Target: Minor tail protein

Target sequence: MSGGNDPPRKEEMTTIARTRTPEEIARNYEMHMGFLKDSVEELNELLGLTDAEHKATIGYIGNARMGRDGWDYSDCRWSVFLPHPGRVGKDDDVIGGWREGSFEGVMAARRDLKTLITGVKLAKQIG

Starting minibinder: MNREEIIKKMEEVAKRNGMTLKELKETLRAVIRMFGVKQLVKIFVIMVNSESQAKLKVKVVMEQ

This is the structural model for those sequences.
Amino acid sequence: MSGGNDPPRKEEMTTIARTRTPEEIARNYEMHMGFLKDSVEELNELLGLTDAEHKATIGYIGNARMGRDGWDYSDCRWSVFLPHPGRVGKDDDVIGGWREGSFEGVMAARRDLKTLITGVKLAKQIG
Amino acid sequence: MNREEIIKKMEEVAKRNGMTLKELKETLRAVIRMFGVKQLVKIFVIMVNSESQAKLKVKVVMEQ
Repeated sequence: MSGGNDPPRKEEMTTIARTRTPEEIARNYEMHMGFLKDSVEELNELLGLTDAEHKATIGYIGNARMGRDGWDYSDCRWSVFLPHPGRVGKDDDVIGGWREGSFEGVMAARRDLKTLITGVKLAKQIG
Repeated sequence: MNREEIIKKMEEVAKRNGMTLKELKETLRAVIRMFGVKQLVKIFVIMVNSESQAKLKVKVVMEQ
């Protein structure tokens, strides 16, 4: 059975234009994931990070929980991670996570990443 | 770099980007508001490879 079906949020009730098909939703998500990946590559270029072990990455994180009906992945999210300065190390996500398939989530991540990239561009010029 | 040298450099960068020093600081403060001081320090550490210099630059960004 499909997951929960929540009503549109209050702030979205007046702007809903038409129902998108599942295929349109998936294409939009994948397109924006592609743009996000491009932006992560731009960030790495700006920071001069070329080593696979020392560059910004997109990762899946969270704790799966064993429930009565198997593993529950509802706490798991995609995130953008920055490398630890000066060495390969663990770091928390830089940009808050989004669920697989969440158009609004990947768009919010894209906006946050754009803000970070702008800051990096200015910081790079400062030196 | 000392504090005064950092401010002068930020003024040059702001001019280069068509903004005032105040506007440049507000842009970097937006990064802080969204990602925290820790993340801006990390960005500067990558650029200058010195945690103390990165922290001083973040301190200057936050002044006034």

Every structure and binding effect described here is a computational prediction, not a measurement.

## Variant 1

Would swapping the starting design, our first incumbent, for K9I+M34Q+I43F improve our hit?

Prediction: No, a large setback. In the incumbent, Lys9 rests against target Ile126, Met34 lies on target Asp112 and Thr115, and Ile43 grazes target Leu116, Val120 and Ala123. The variant cannot be placed reliably on the target, and no single mutation can be blamed.

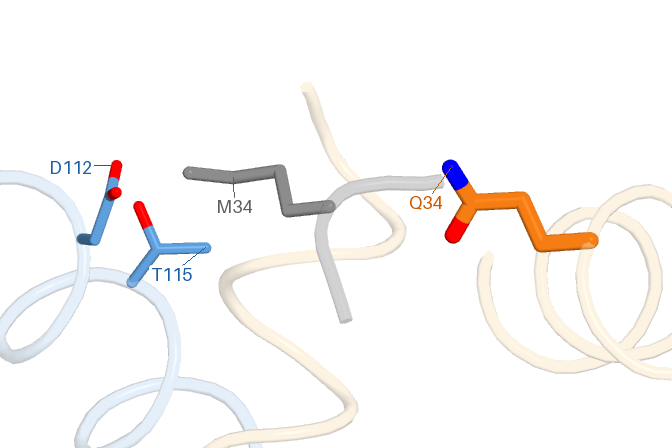
M34Q is overlaid on the incumbent's pose near target Asp112 and Thr115, with the old side chain gray, the new one orange and target residues blue. Dashes in these pictures mark polar contacts in a single prediction; some don't hold up in repeat predictions, and the text doesn't count them.

## Variant 2

Is the L28E variant expected to be a stronger binder than the incumbent?

Prediction: No, far weaker. Leu28, on the binder's second helix, covers target Gly119, and with glutamate there no dependable pose emerges. Glycine lets a neighbour come right up to the target helix, probably leaving a charge little access to water.

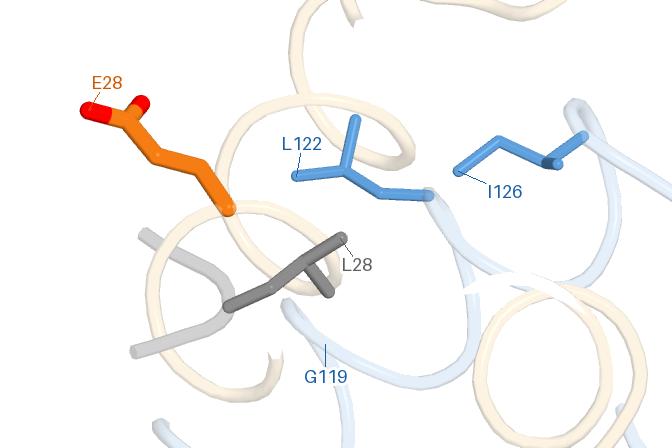
L28E is overlaid on the incumbent's pose near target Gly119, Leu122 and Ile126.

## Variant 3

Is modelled binding preserved, improved, or reduced following N17M+L24E+F35W?

Prediction: Greatly reduced. Binder Asn17 and Leu24 originally meet target Leu122, with Asn17 also hydrogen bonding to target Gln125, while binder Phe35 sits against target Ile95 and Leu116. The variant's placement is uncertain. Losing a polar group, burying a charge or enlarging the ring could each contribute.

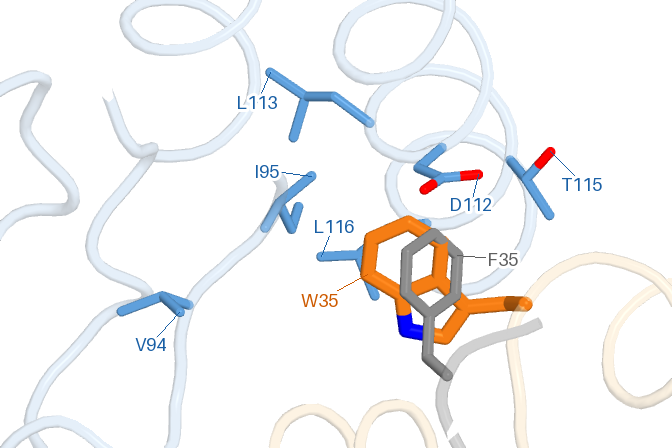
F35W is shown with target residues including Val94, Ile95, Asp112 and Leu116.

## Variant 4

Would replacing the incumbent with K9L improve our hit?

Prediction: No, a large setback. Lys9, on the binder's first helix, leans on target Ile126. Leucine looks a natural partner for isoleucine, yet this mutation alone leaves the binder without a convincing pose, suggesting that lysine supplies more than nonpolar contact.

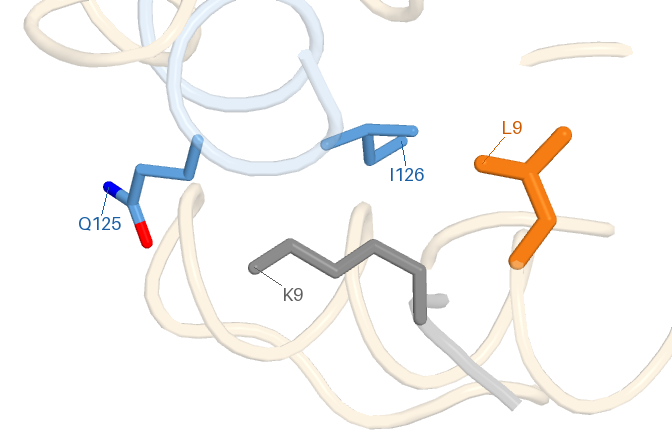
K9L is overlaid on the incumbent's pose near target Gln125 and Ile126.

## Variant 5

Is N17H+M34Y+K42H predicted to bind more strongly than the incumbent?

Prediction: No, far more weakly. Rings replace the binder side chains that meet target Leu122 and Gln125 (Asn17), Asp112 and Thr115 (Met34), and Pro85 (Lys42). They may fit less readily, but there is no trustworthy pose to show it.

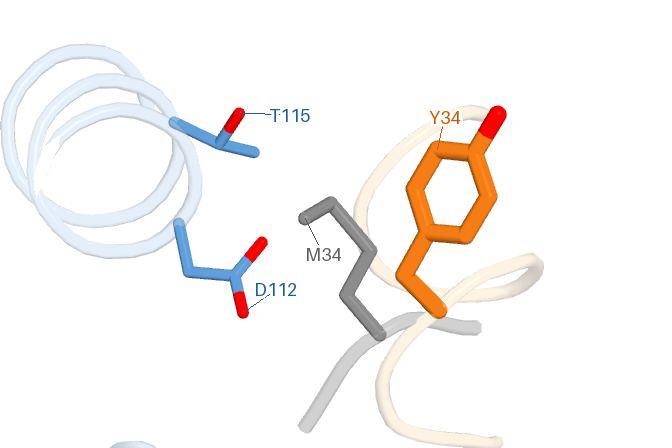
M34Y is overlaid on the incumbent's pose near target Asp112 and Thr115.

## Variant 6

Does K9Y+V13N+K42W preserve, improve, or reduce computed binding?

Prediction: It is greatly reduced. Binder Lys9 and Val13 normally share target Ile126, with Val13 also reaching Gln125, and binder Lys42 meets the target loop at Pro85. The variant finds no clear placement. It removes two positive charges and makes a nonpolar contact polar, effects that cannot be separated here.

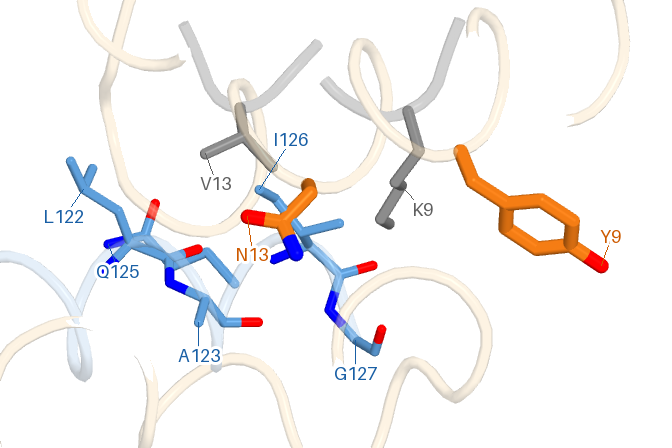
V13N and K9Y are overlaid on the incumbent's pose near target Leu122, Gln125 and Ile126.

## Variant 7

Would trading the incumbent for K9T+L28E+I46V give a better hit?

Prediction: No, a large setback. Besides altering the partners of target Ile126 and Gly119, this variant shortens binder Ile46, which only brushes target Leu47. Its pose is unreliable. Since L28E is damaging alone, the result says little about the other two mutations.

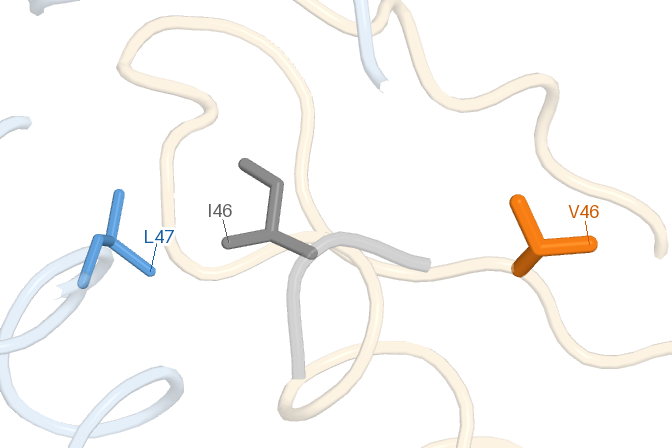
I46V is overlaid on the incumbent's pose near target Leu47.

## Variant 8

Is A30E+M34K+M47L expected to be a stronger binder than the incumbent?

Prediction: Yes, far stronger. On the binder's second helix, Lys34 keeps methionine's contacts with target Asp112 and Thr115 and adds a salt bridge to Asp112. Glu30 just reaches target Thr115, where alanine had no lasting contact. On the third helix, binder Leu47 meets target Leu47 and Lys124, as methionine did.

Elsewhere, binder Lys42 gains a salt bridge to target Asp92, Ile43 reaches target Leu82, Leu28 shifts from target Gly119 to Leu122, and Lys57 loses its hydrogen bond to the backbone of target Gly127. The new charge pairs are a plausible explanation, though no mutation is isolated. All three are carried forward in the new incumbent.

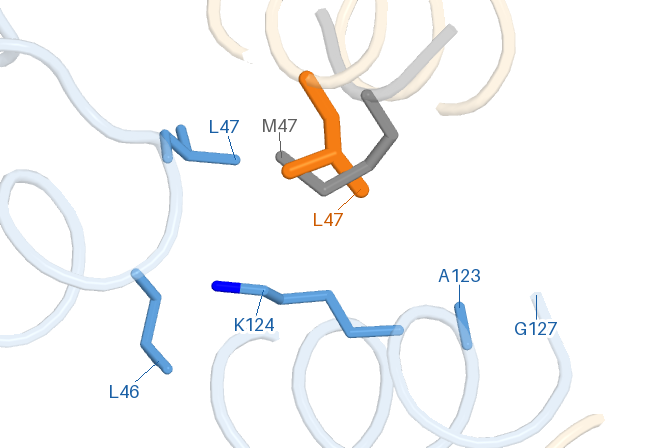
M47L is shown with target residues including Leu47, Ala123 and Lys124.

## Variant 9

Is modelled binding preserved, improved, or reduced following F35K+Q39I+I43F?

Prediction: Greatly reduced. Binder Lys35 keeps phenylalanine's contacts with target Ile95 and Asp112 and forms a salt bridge to the latter, but gives up target Leu116. Ile39 settles on target Val94, which glutamine only skimmed, and Phe43 trades target Leu82 for Leu47 and Val120 while keeping Leu116. Binder Val45 leaves target Pro85, and Ser50 loses its hydrogen bond to target Leu47. A salt bridge may not repay the loss of a ring from nonpolar surroundings, though extra bulk at position 43 could also be responsible.

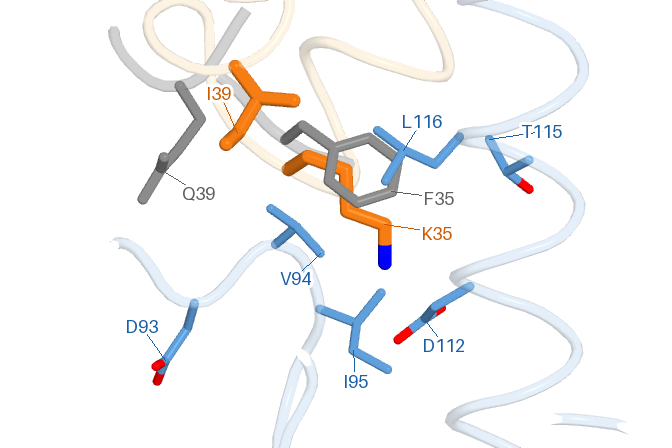
F35K and Q39I are shown with target residues including Val94, Ile95, Asp112 and Leu116.

## Variant 10

Would swapping the incumbent for L24E improve our hit?

Prediction: No, a large setback. Leu24, on the binder's second helix, lies against target Leu122, and glutamate leaves no credible pose. As with L28E, the likely trouble is a carboxylate facing the nonpolar side of the target helix.

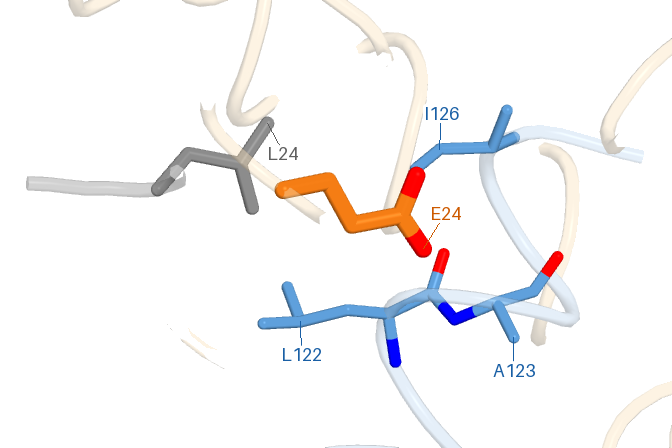
L24E is overlaid on the incumbent's pose near target Leu122, Ala123 and Ile126.

## Variant 11

Is S50T predicted to be a stronger binder than the incumbent?

Prediction: No, about equivalent. In this binder loop, threonine keeps serine's hydrogen bond to the backbone of target Leu47 and adds packing against target Leu47 and Gly48. Binder Phe35 also reaches target Val94, and Gln39 hydrogen bonds to the backbone of target Asp93. The extra contacts bring no clear benefit, so Ser50 stays.

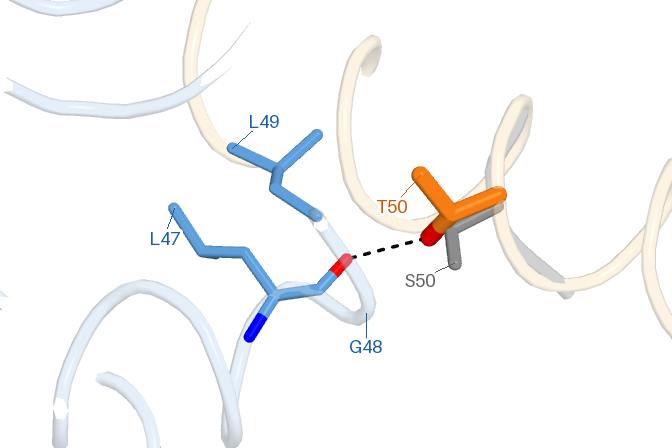
S50T is shown with target Leu47, Gly48 and Leu49.

## Variant 12

Does K9Y alone preserve, improve, or reduce computed binding?

Prediction: It is greatly reduced. With tyrosine replacing the binder lysine beside target Ile126, the complex has no well-defined arrangement. Neither leucine nor an aromatic ring substitutes for lysine, which points to a role for its flexible chain or charged tip.

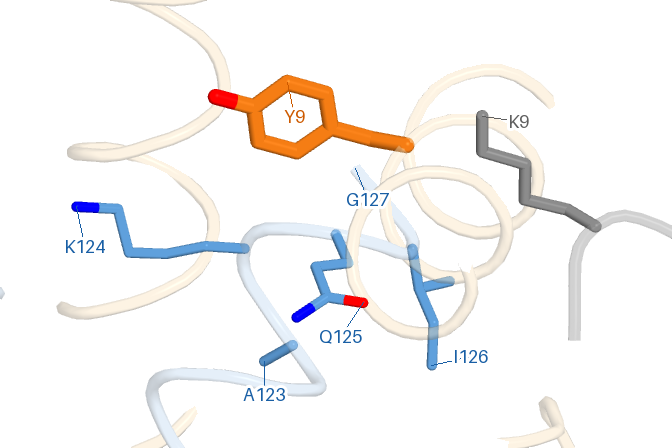
K9Y is overlaid on the incumbent's pose near target residues Ala123 through Gly127.

## Variant 13

Would replacing the incumbent with K9R give a better hit?

Prediction: No, it's a lateral change. Binder Arg9 still rests on target Ile126 and adds hydrogen bonds to the backbone of target Gln125 and Ile126. Another long, positive side chain seems to do the same job, and Lys9 is retained.

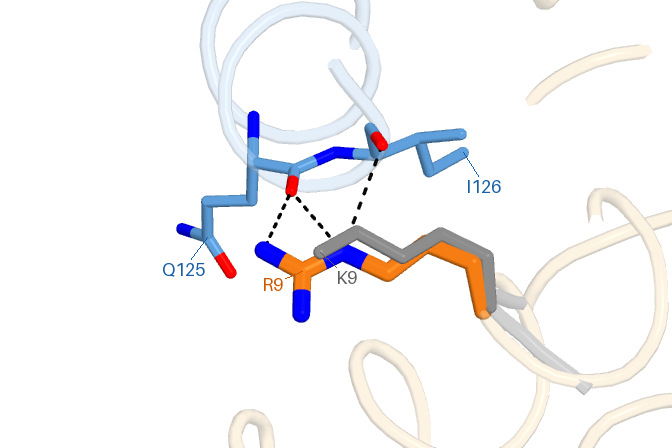
K9R is shown with target Gln125 and Ile126.

## Variant 14

Is N49D expected to bind more strongly than the incumbent?

Prediction: Yes, more strongly. Asn49, in a binder loop, grazes target Pro85, whereas aspartate makes no persistent target contact. Elsewhere, binder Leu28 returns from target Leu122 to Gly119, Glu30 settles on target Thr115 and Phe35 gains target Val94, while Val31 and Ile43 lose target Thr115 and Leu116, respectively. These shifts do not clearly explain the gain, which may be indirect. N49D is carried forward in the new incumbent.

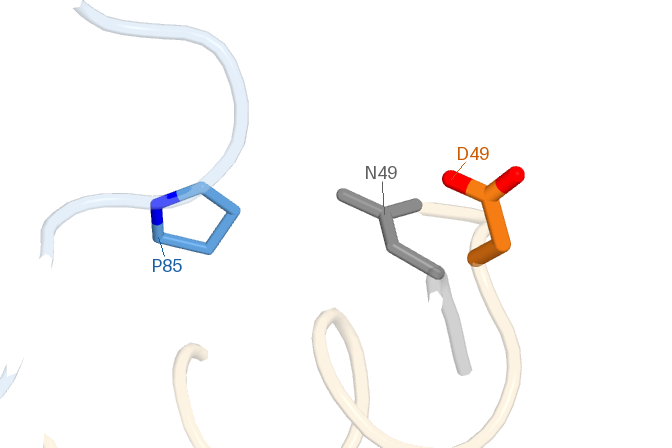
N49D is shown with target Pro85.

## Variant 15

Is modelled binding preserved, improved, or reduced following K34F+I43F+L47Q?

Prediction: Greatly reduced. Binder Phe34 still touches target Thr115 but loses lysine's hydrogen bond to it and the salt bridge to target Asp112. Binder Gln47 keeps target Lys124 but releases target Leu47 and Ala123. Phe43 adds target Leu116 to Val120, while other binder contacts with target Val94 and Leu82 disappear. Both a nonpolar ring beside an acid and a polar amide on a nonpolar patch look poorly matched, though neither is tested alone.

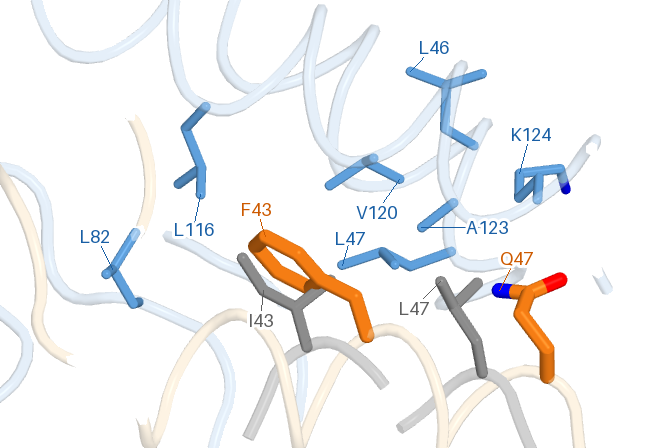
I43F and L47Q are shown with target residues including Leu47, Leu116, Val120, Ala123 and Lys124.

## Variant 16

Would trading the incumbent for R33E+L47M+K57L improve our hit?

Prediction: No, a large setback. Binder position 33 stays clear of the target, and Met47 keeps leucine's contacts with target Leu47, Ala123 and Lys124. On the binder's fourth helix, Leu57 exchanges lysine's hydrogen bond to the backbone of target Gly127 for contact with target Ile126. Binder Val31 regains target Thr115, and Lys42 loses target Leu82. The missing hydrogen bond or the reduced positive charge may matter, but the contacts do not settle it.

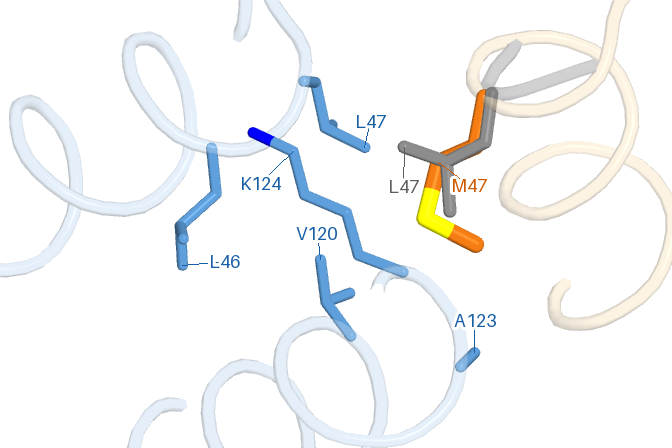
L47M is shown with target residues including Leu47, Ala123 and Lys124.

## Variant 17

Is K9E predicted to be a stronger binder than the incumbent?

Prediction: No, far weaker. Binder Glu9 still lies against target Ile126, but Phe35 and Gln39 lose target Val94, and Lys42 loses target Leu82. Ile126 ends a target helix, where exposed backbone carbonyls tend to favor positive neighbours. That could explain why arginine is tolerated while leucine, tyrosine and glutamate are not.

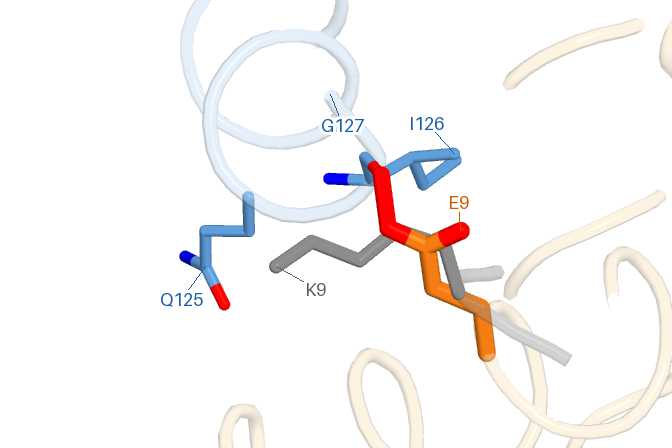
K9E is shown with target Gln125, Ile126 and Gly127.

## Variant 18

Is computed binding preserved, improved, or reduced following V61I?

Prediction: Preserved. Neither valine nor isoleucine at this position on the binder's fourth helix keeps contact with the target, so an extra carbon probably has little to act on. The incumbent keeps Val61.

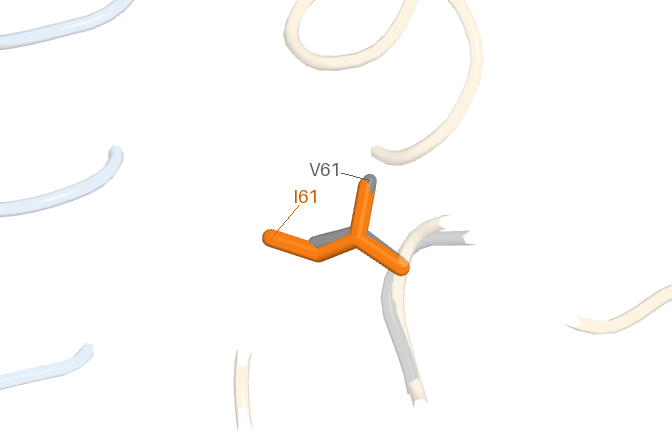
V61I is shown with no target residue close enough to draw.

## What the predictions favor

The best design overall is variant 14, which carries A30E+M34K+M47L+N49D and is predicted to bind far better than the start.

Final sequence: MNREEIIKKMEEVAKRNGMTLKELKETLREVIRKFGVKQLVKIFVILVDSESQAKLKVKVVMEQ

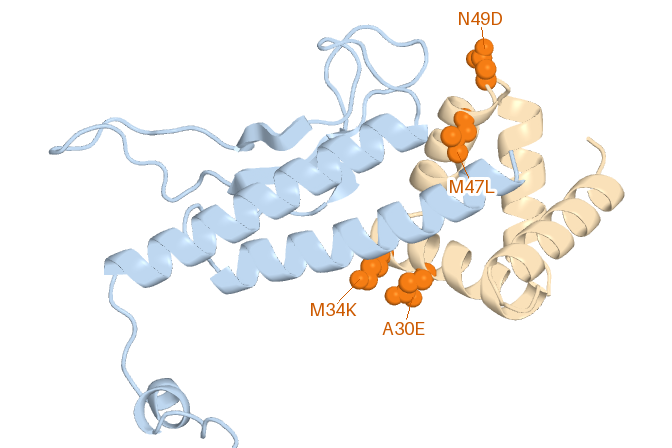
The final complex is shown with the target pale blue, the binder pale orange and the side chains that differ from the start as orange spheres.

The predictions favor a largely nonpolar face against the target helix running through Leu116 to Ile126. Binder Leu24 and Leu28, covering target Leu122 and Gly119, have the clearest support, since glutamate at either is very costly. Binder Phe35 spans target Val94, Ile95 and Leu116, Ile43 meets target Val120, and Leu47 meets target Leu47, Ala123 and Lys124, though these positions change only in combinations. Binder Met10, Val13 and Phe44 gather around target Ile126, with their individual importance untested.

Around that face, the predictions favor long, positive side chains. Binder position 9 does best with lysine or arginine at the end of the target helix. On less direct evidence, it seems worth keeping binder Lys34 paired with target Asp112, Lys42 with target Asp92 and Lys57 with the backbone of target Gly127, along with the hydrogen bond from Asn17 to target Gln125. Aspartate is preferred to asparagine at binder position 49, despite having no lasting target contact.

The mutations to avoid are those that put acids on the nonpolar face or remove the positive charge at binder position 9. Phenylalanine at binder position 43 also deserves caution, as every combination containing it fares much worse. Added contacts alone do not ensure better predicted binding.